# Side-chain chemistry at an antibody Fv interface with ribosomal protein bS20

A helical surface that mixes charged, polar and aliphatic side chains poses a double problem: a binder must cover the nonpolar groups while finding partners for the polar groups it takes out of water. Here such a surface belonged to the bacterial small ribosomal subunit protein bS20, and the binder was an antibody Fv. All structures were computed, and every statement about binding is a prediction drawn from a modeled interface.

Target sequence: MPHNKSCKKRVKTNEVRRQRNAARGSRMRHTLRDSRTMVQGATEALGDEQLGQVQLTAALLDRMHSKGLIHRNKAARLKSRLVRQAAAAGKN

Starting Fv: VH: EVQLQQSGAELVKPGASVKLSCTASGFAVEYFIIHWVKQRPEKGLEWIGRIFTIAGIIKYDPKFQDKATITADTSSNTAYLQLSSLTSEDTAVYYCAGLIGIKGDYWGQGTTLTVSS VL: DIQMTQSPASLSASVGETVTITCRASGNIYNLLAWYQQKQGKSPQLLVYNANNLADGVPSRFSGSGSGTQYSLKINSLQPEDFGSYYCQHYYGALRTFGGGTKLEIK

This is the structural model for those sequences.
């Protein structure tokens, strides 16, 4: 157990940071999955509400990169794939 | 703070073209769905069209298909509305509105366009 | 294309009254409907989205309701700041269409 204030503060601060990052990662994964499911299930070109969800997901991926939680290349690949799928929705 | 700043008032002659601008700050324009709205006092609000800039998907109300051209430039963080073959019917206030998802709602301050001989 | 019929075109009411504004769509819009408020000389502001969800910061005296082709905005206990113009807008599909508007004036 920490035996001084400095050690106790560091342990608590590190735990809070770890919990915050896990929640952000989980939120990203759920949001991305929901958007992929929506886009893959579309039988017609996407309407404005659906395009809005794609846009929110793209913005979330960029924020995750800017916070250092995913690499630049991963954010770019996930965005590009989602946007291409959204643009192609309903054309098959 | 997210803001949309529109270009200043325009006074133009019939038959000319004009390009109105809408510059985003606090958020990249590619993550808005940018809508353009026309308002004449007697006609209320009219939706012109929108651009989903990240995918390059543009849609117009059929009434404006041959009047309006919507574009965006991500390098300047700016969306544009070009109006061609201006007539007195084009005299109005033009708003840009940025939607982030289905509940985000950001409006520019409006640009007054006057088409006069 | 889906048309929006908004009524009434104008409405006079006193502070403290309850008013209802209605919009009818020419076809089902599946609750994809927003309500906007516009005060004189200002940009529109979102009040309600998806028929019955209040936008952030909107007082609870505003409420949206309806389904299918019939939608309403209700304002309970009118306040002086509620006077202005109101517009519905559907966003079903790729097009968006405003209703004709309702001017709400102080009696």

Numbering is sequential along each chain and follows no antibody scheme. Binder residues carry the prefix VH or VL, and unprefixed residues belong to the target. Each variant was compared with the parent sequence, meaning the best design up to that point.

## The acidic and polar side chains of the site

VH I102R, checked in silico, looked like a downgrade. This CDR-H3 isoleucine had rested against E49, and arginine kept that contact while adding a salt bridge. VH I33 also gained a backbone hydrogen bond to Q55, and VH F52 reached V83. These gains did not explain the decline, although an exposed ion pair may fail to repay the cost of desolvation.

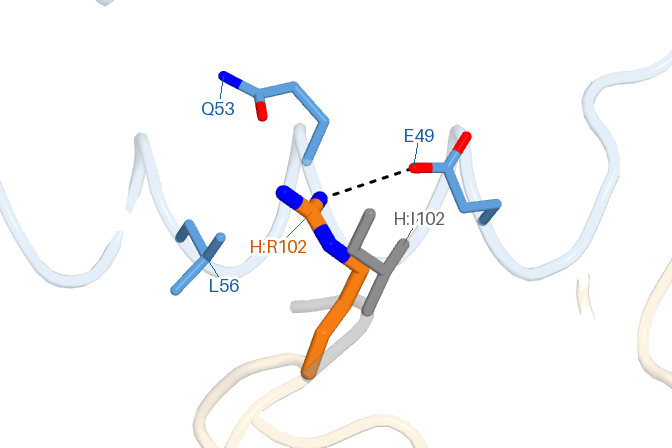
VH I102R beside E49, Q53 and L56, with the old side chain in gray, the new one in orange and target residues in blue. Throughout, dashed lines are the polar contacts of just the one model drawn; a bond that most other predictions lack is treated as absent in the text.

When VH Y31I was put into the binder, predicted affinity fell. The CDR-H1 tyrosine had lain along Q55, A58, A59 and D62, with hydrogen bonds to D62 and K79 and a backbone hydrogen bond to Q55. Isoleucine, shorter and without a hydroxyl, only grazed Q55.

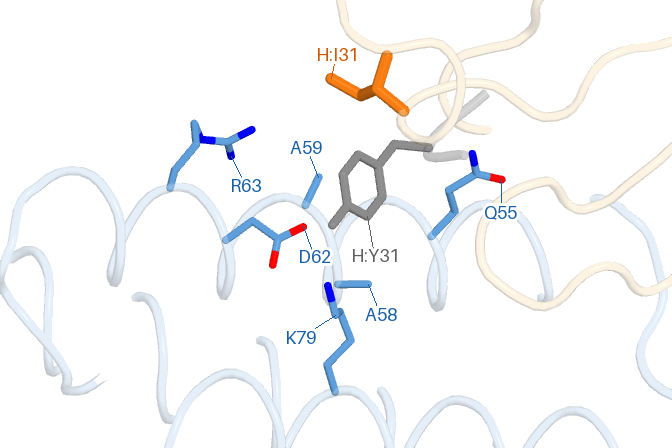
VH Y31I with Q55, A58, A59, D62 and K79.

The computed affinity of VL A94P, set against the parent sequence, came out even. The CDR-L3 alanine had made no lasting contact, and proline merely brushed L46, G47 and D48. VH Y31 lost its A58 contact and its hydrogen bond to K79 without evident net cost.

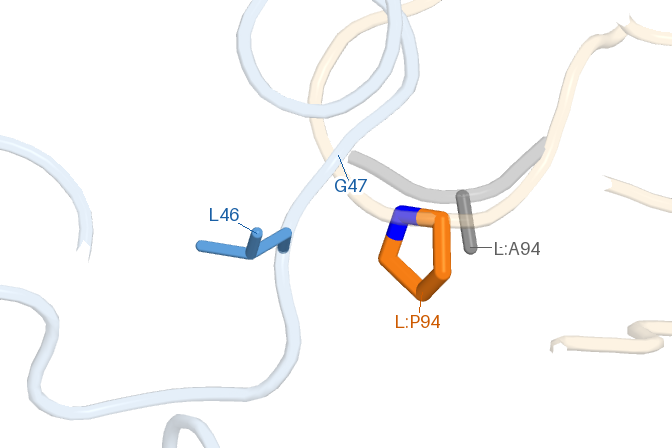
VL A94P near L46 and G47.

For VH Y31V, modeled binding deteriorated. Valine retained the backbone hydrogen bond to Q55 but none of the tyrosine's other interactions. VH I33 gained a backbone hydrogen bond to Q55, while VH I102 left E49. Both aliphatic replacements thus suggested that hydrophobicity alone could not stand in for the reach and polar tip of tyrosine.

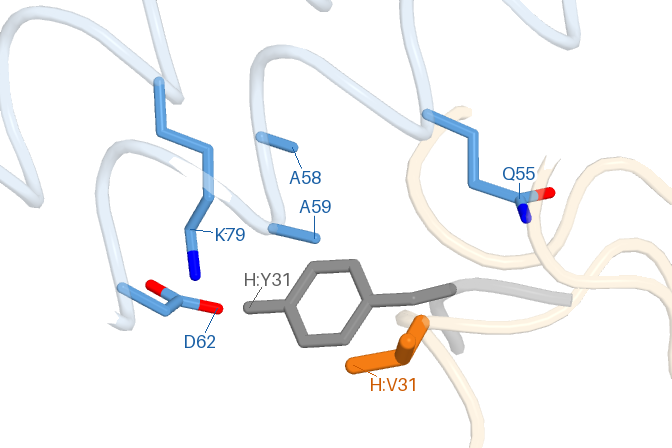
VH Y31V with Q55, A58, A59, D62 and K79.

In silico, VH R50A appeared to be a weaker binder. Truncating this CDR-H2 arginine removed its salt bridge to D48, and alanine found no steady partner. No other contact changed, so the lost charge pairing was the likely cause.

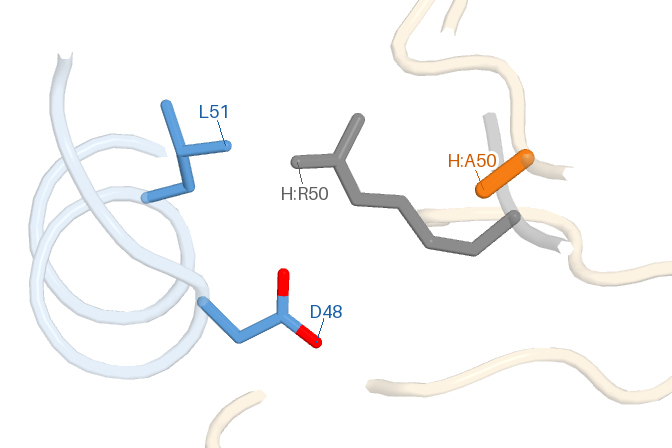
VH R50A opposite D48 and L51.

## The surface around L51 and the rim of the site

With VH I57M in the binder, predicted affinity held. Methionine lay against L51 and A87, as the CDR-H2 isoleucine had. The position seemed to accept either a branched or a flexible nonpolar side chain.

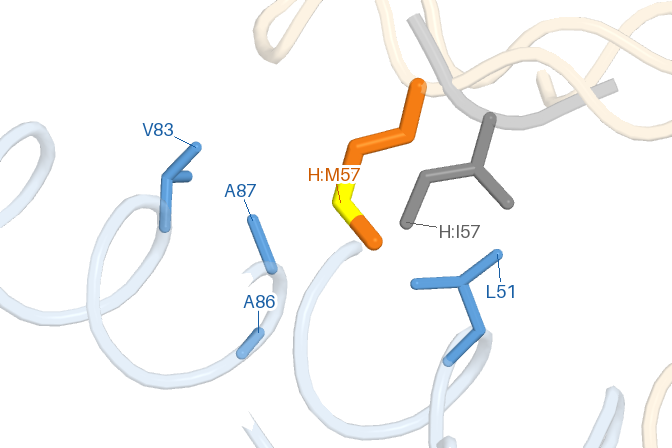
VH I57M among L51, V83, A86 and A87.

The modeled affinity of VL A94N came out level with that of the parent sequence. Asparagine formed a hydrogen bond to the backbone of loop residue L46, where alanine had made none, while VH Y31 lost its bond to K79. As with proline, a new contact at this edge brought no net benefit.

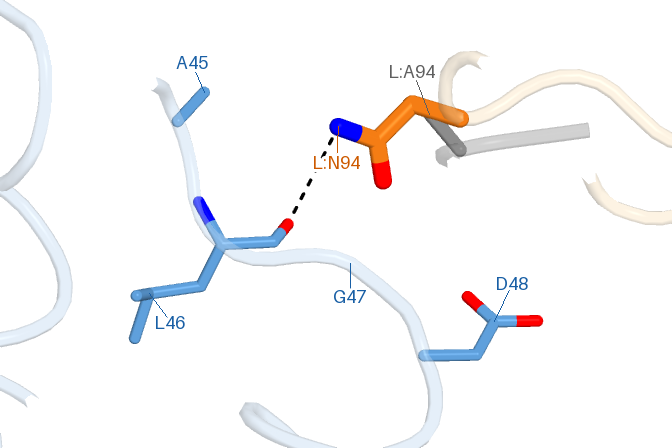
VL A94N beside A45, L46, G47 and D48.

For VH I33Y, binding was predicted to deteriorate sharply. The CDR-H1 isoleucine had sat against L51, and the tyrosine variant could not be placed reliably on the target. The larger ring may have crowded a close fit, but no dependable contacts were available to confirm this.

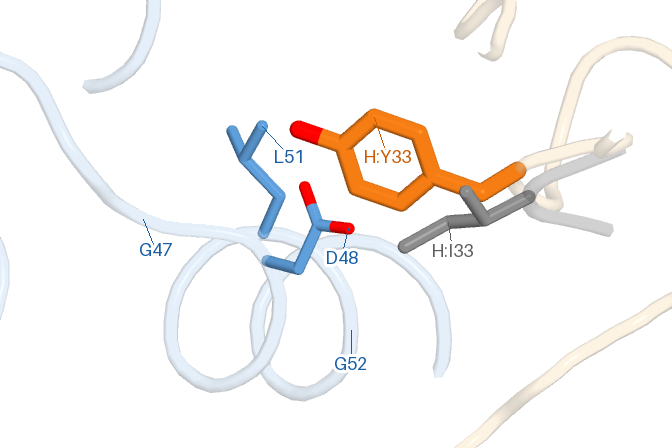
VH I33Y laid onto the parent pose, with G47, D48, L51 and G52.

VH F52I, examined computationally, looked like a severe downgrade. The CDR-H2 phenylalanine had covered L51, V54 and Q55, whereas isoleucine gave no well-defined binding mode. A broad, flat ring plausibly spanned this turn of helix in a way that a smaller, branched side chain could not.

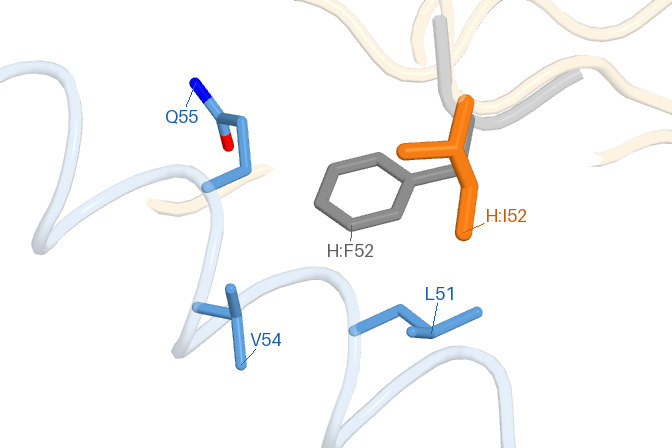
VH F52I laid onto the parent pose, with L51, V54 and Q55.

When VH E30D was introduced, expected affinity stayed about the same. The CDR-H1 glutamate had held a negative charge close to D62, and the shorter aspartate made no persistent contact. VH I57 gained contact with A86, and VH I102 lost contact with E49. Easing the apparent repulsion yielded no net gain, and the starting Fv remained the parent sequence.

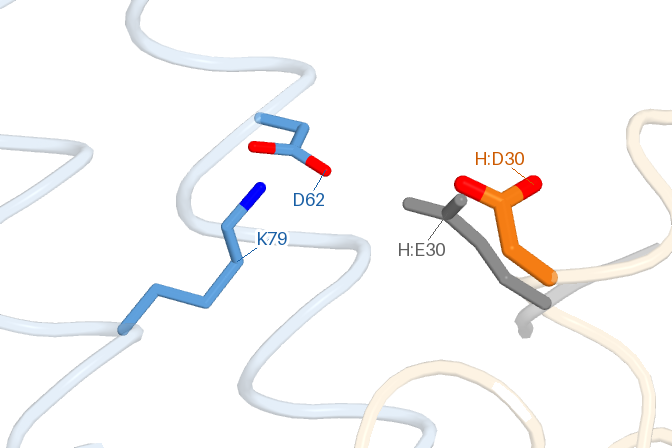
VH E30D near D62 and K79.

## The tip of CDR-H2 opposite V83

The predicted affinity of VH I54R came out behind that of the parent sequence. Isoleucine had made a nonpolar contact with V83, and with arginine the position of the Fv became uncertain. A charged group was probably a poor partner for valine.

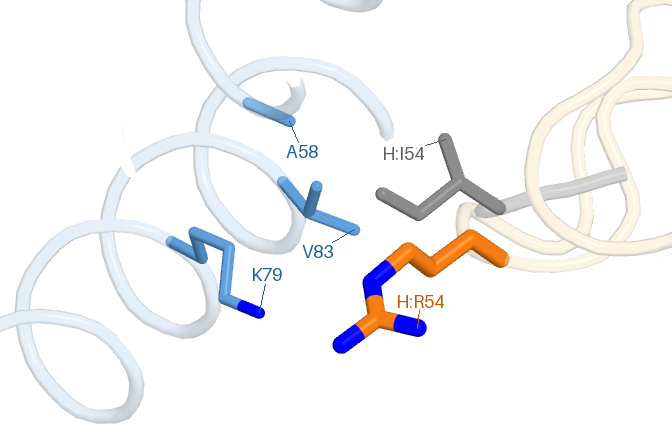
VH I54R with A58, K79 and V83.

For VH I54D, computed binding deteriorated greatly, again without a trustworthy model of the complex. Since both charges were disfavored, the loss of hydrophobic contact with V83 was the simplest inference. Aspartate may have fared worse because it lacks the aliphatic stem of arginine.

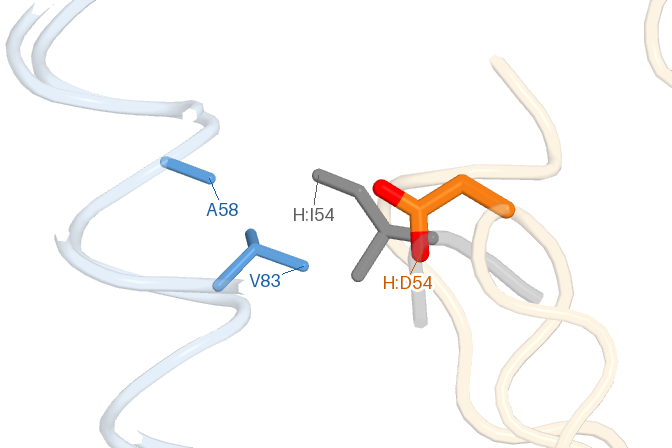
VH I54D laid onto the parent pose, with A58 and V83.

VH I54L, checked in silico, looked like an upgrade. Leucine preserved the contact with V83, and the neighboring VH A55 now touched V83 too. Moving the branch point away from the backbone may have let the loop settle closer while remaining nonpolar. The mutation was carried forward into the parent sequence.

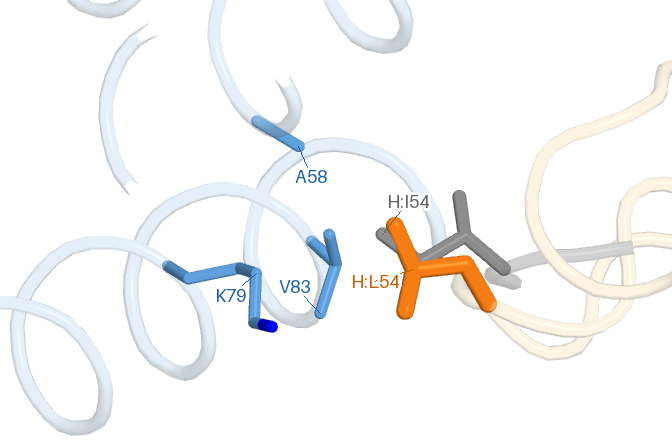
VH I54L with A58, K79 and V83.

When VH A55Y was added, predicted affinity fell steeply. Alanine had touched only V83, whereas tyrosine touched both V54 and V83, so the contacts alone did not account for the loss. The bulky ring may have strained the fit of the loop against the target.

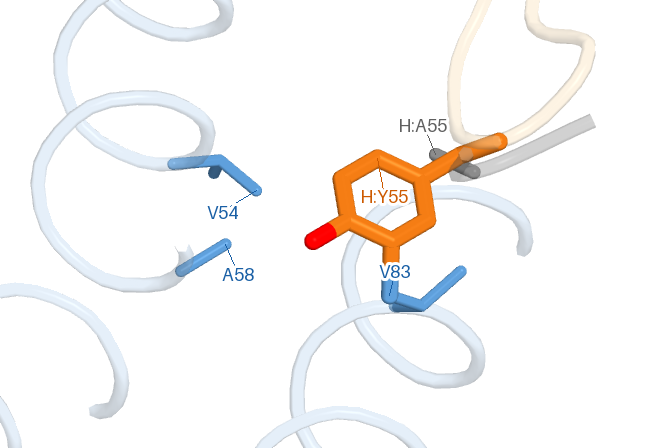
VH A55Y with V54, A58 and V83.

## CDR-L3 and the base of CDR-H3

The computed affinity of VL R96N, set against the parent sequence, came out ahead. The CDR-L3 arginine had leaned on D48 and formed a salt bridge with it, and asparagine made a hydrogen bond there instead. New hydrogen bonds joined VH H35 to D48 and VL N50 to E49, and VH F52 gained contact with L51, although VH A55 left V83. With VH R50 available to balance the charge of D48, a smaller neutral donor may have given other polar groups room to approach. This mutation also joined the parent sequence.

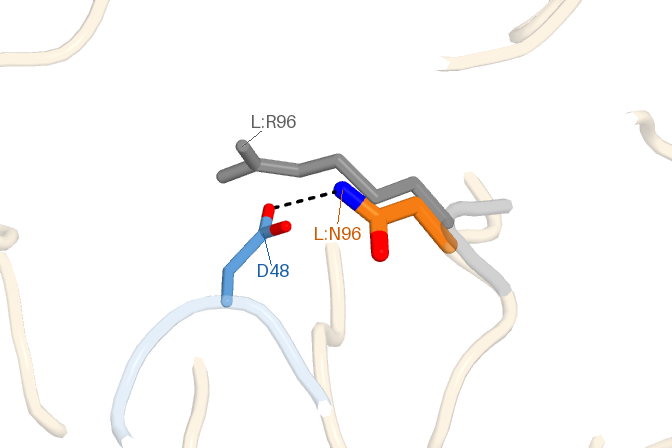
VL R96N beside D48.

For VH G104R, binding was predicted to persist essentially unchanged. Neither glycine nor arginine engaged the target steadily from this CDR-H3 position. VH A55 regained V83 while VH H35 lost its hydrogen bond to D48, changes that may have offset each other. The mutation was not retained.

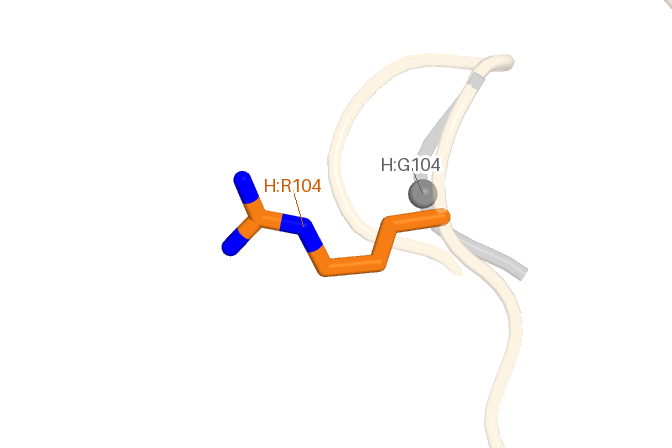
VH G104R, with no target residue close enough to be drawn.

## The assembled interface

The best design combined VH I54L and VL R96N and was predicted, with a confidently modeled interface, to bind far better than the starting Fv.

Final Fv: VH: EVQLQQSGAELVKPGASVKLSCTASGFAVEYFIIHWVKQRPEKGLEWIGRIFTLAGIIKYDPKFQDKATITADTSSNTAYLQLSSLTSEDTAVYYCAGLIGIKGDYWGQGTTLTVSS VL: DIQMTQSPASLSASVGETVTITCRASGNIYNLLAWYQQKQGKSPQLLVYNANNLADGVPSRFSGSGSGTQYSLKINSLQPEDFGSYYCQHYYGALNTFGGGTKLEIK

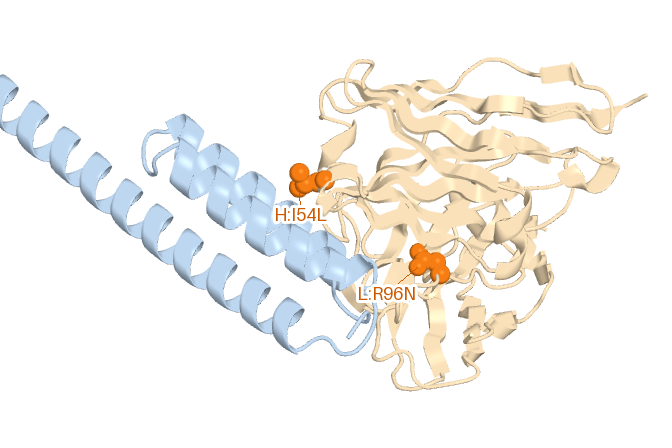
The final complex, with the target in pale blue, the binder in pale orange and side chains that differ from the start as orange spheres.

The predictions favored closely fitted nonpolar side chains over L51, V54 and V83: isoleucine at VH 33, an aromatic ring at VH 52, leucine at VH 54 and a small residue at VH 55, with either isoleucine or methionine at VH 57. They also favored tyrosine at VH 31, which reached A58, D62 and K79. In the final model, Q55 was held by backbone hydrogen bonds involving VH Y31, VH L99 and VH G101. At D48, the preferred arrangement was a salt bridge from VH R50, supported by hydrogen bonds from VL N96 and VH H35.

The changes to avoid, by the same predictions, were charge at VH 54, tyrosine-sized bulk at VH 33 or VH 55, branched aliphatic replacements for the rings at VH 31 and VH 52, and truncation of VH R50. Additional contacts were not enough in themselves: a salt bridge from VH 102 to E49 came with weaker predicted binding, and new loop contacts from VL 94 left it about the same.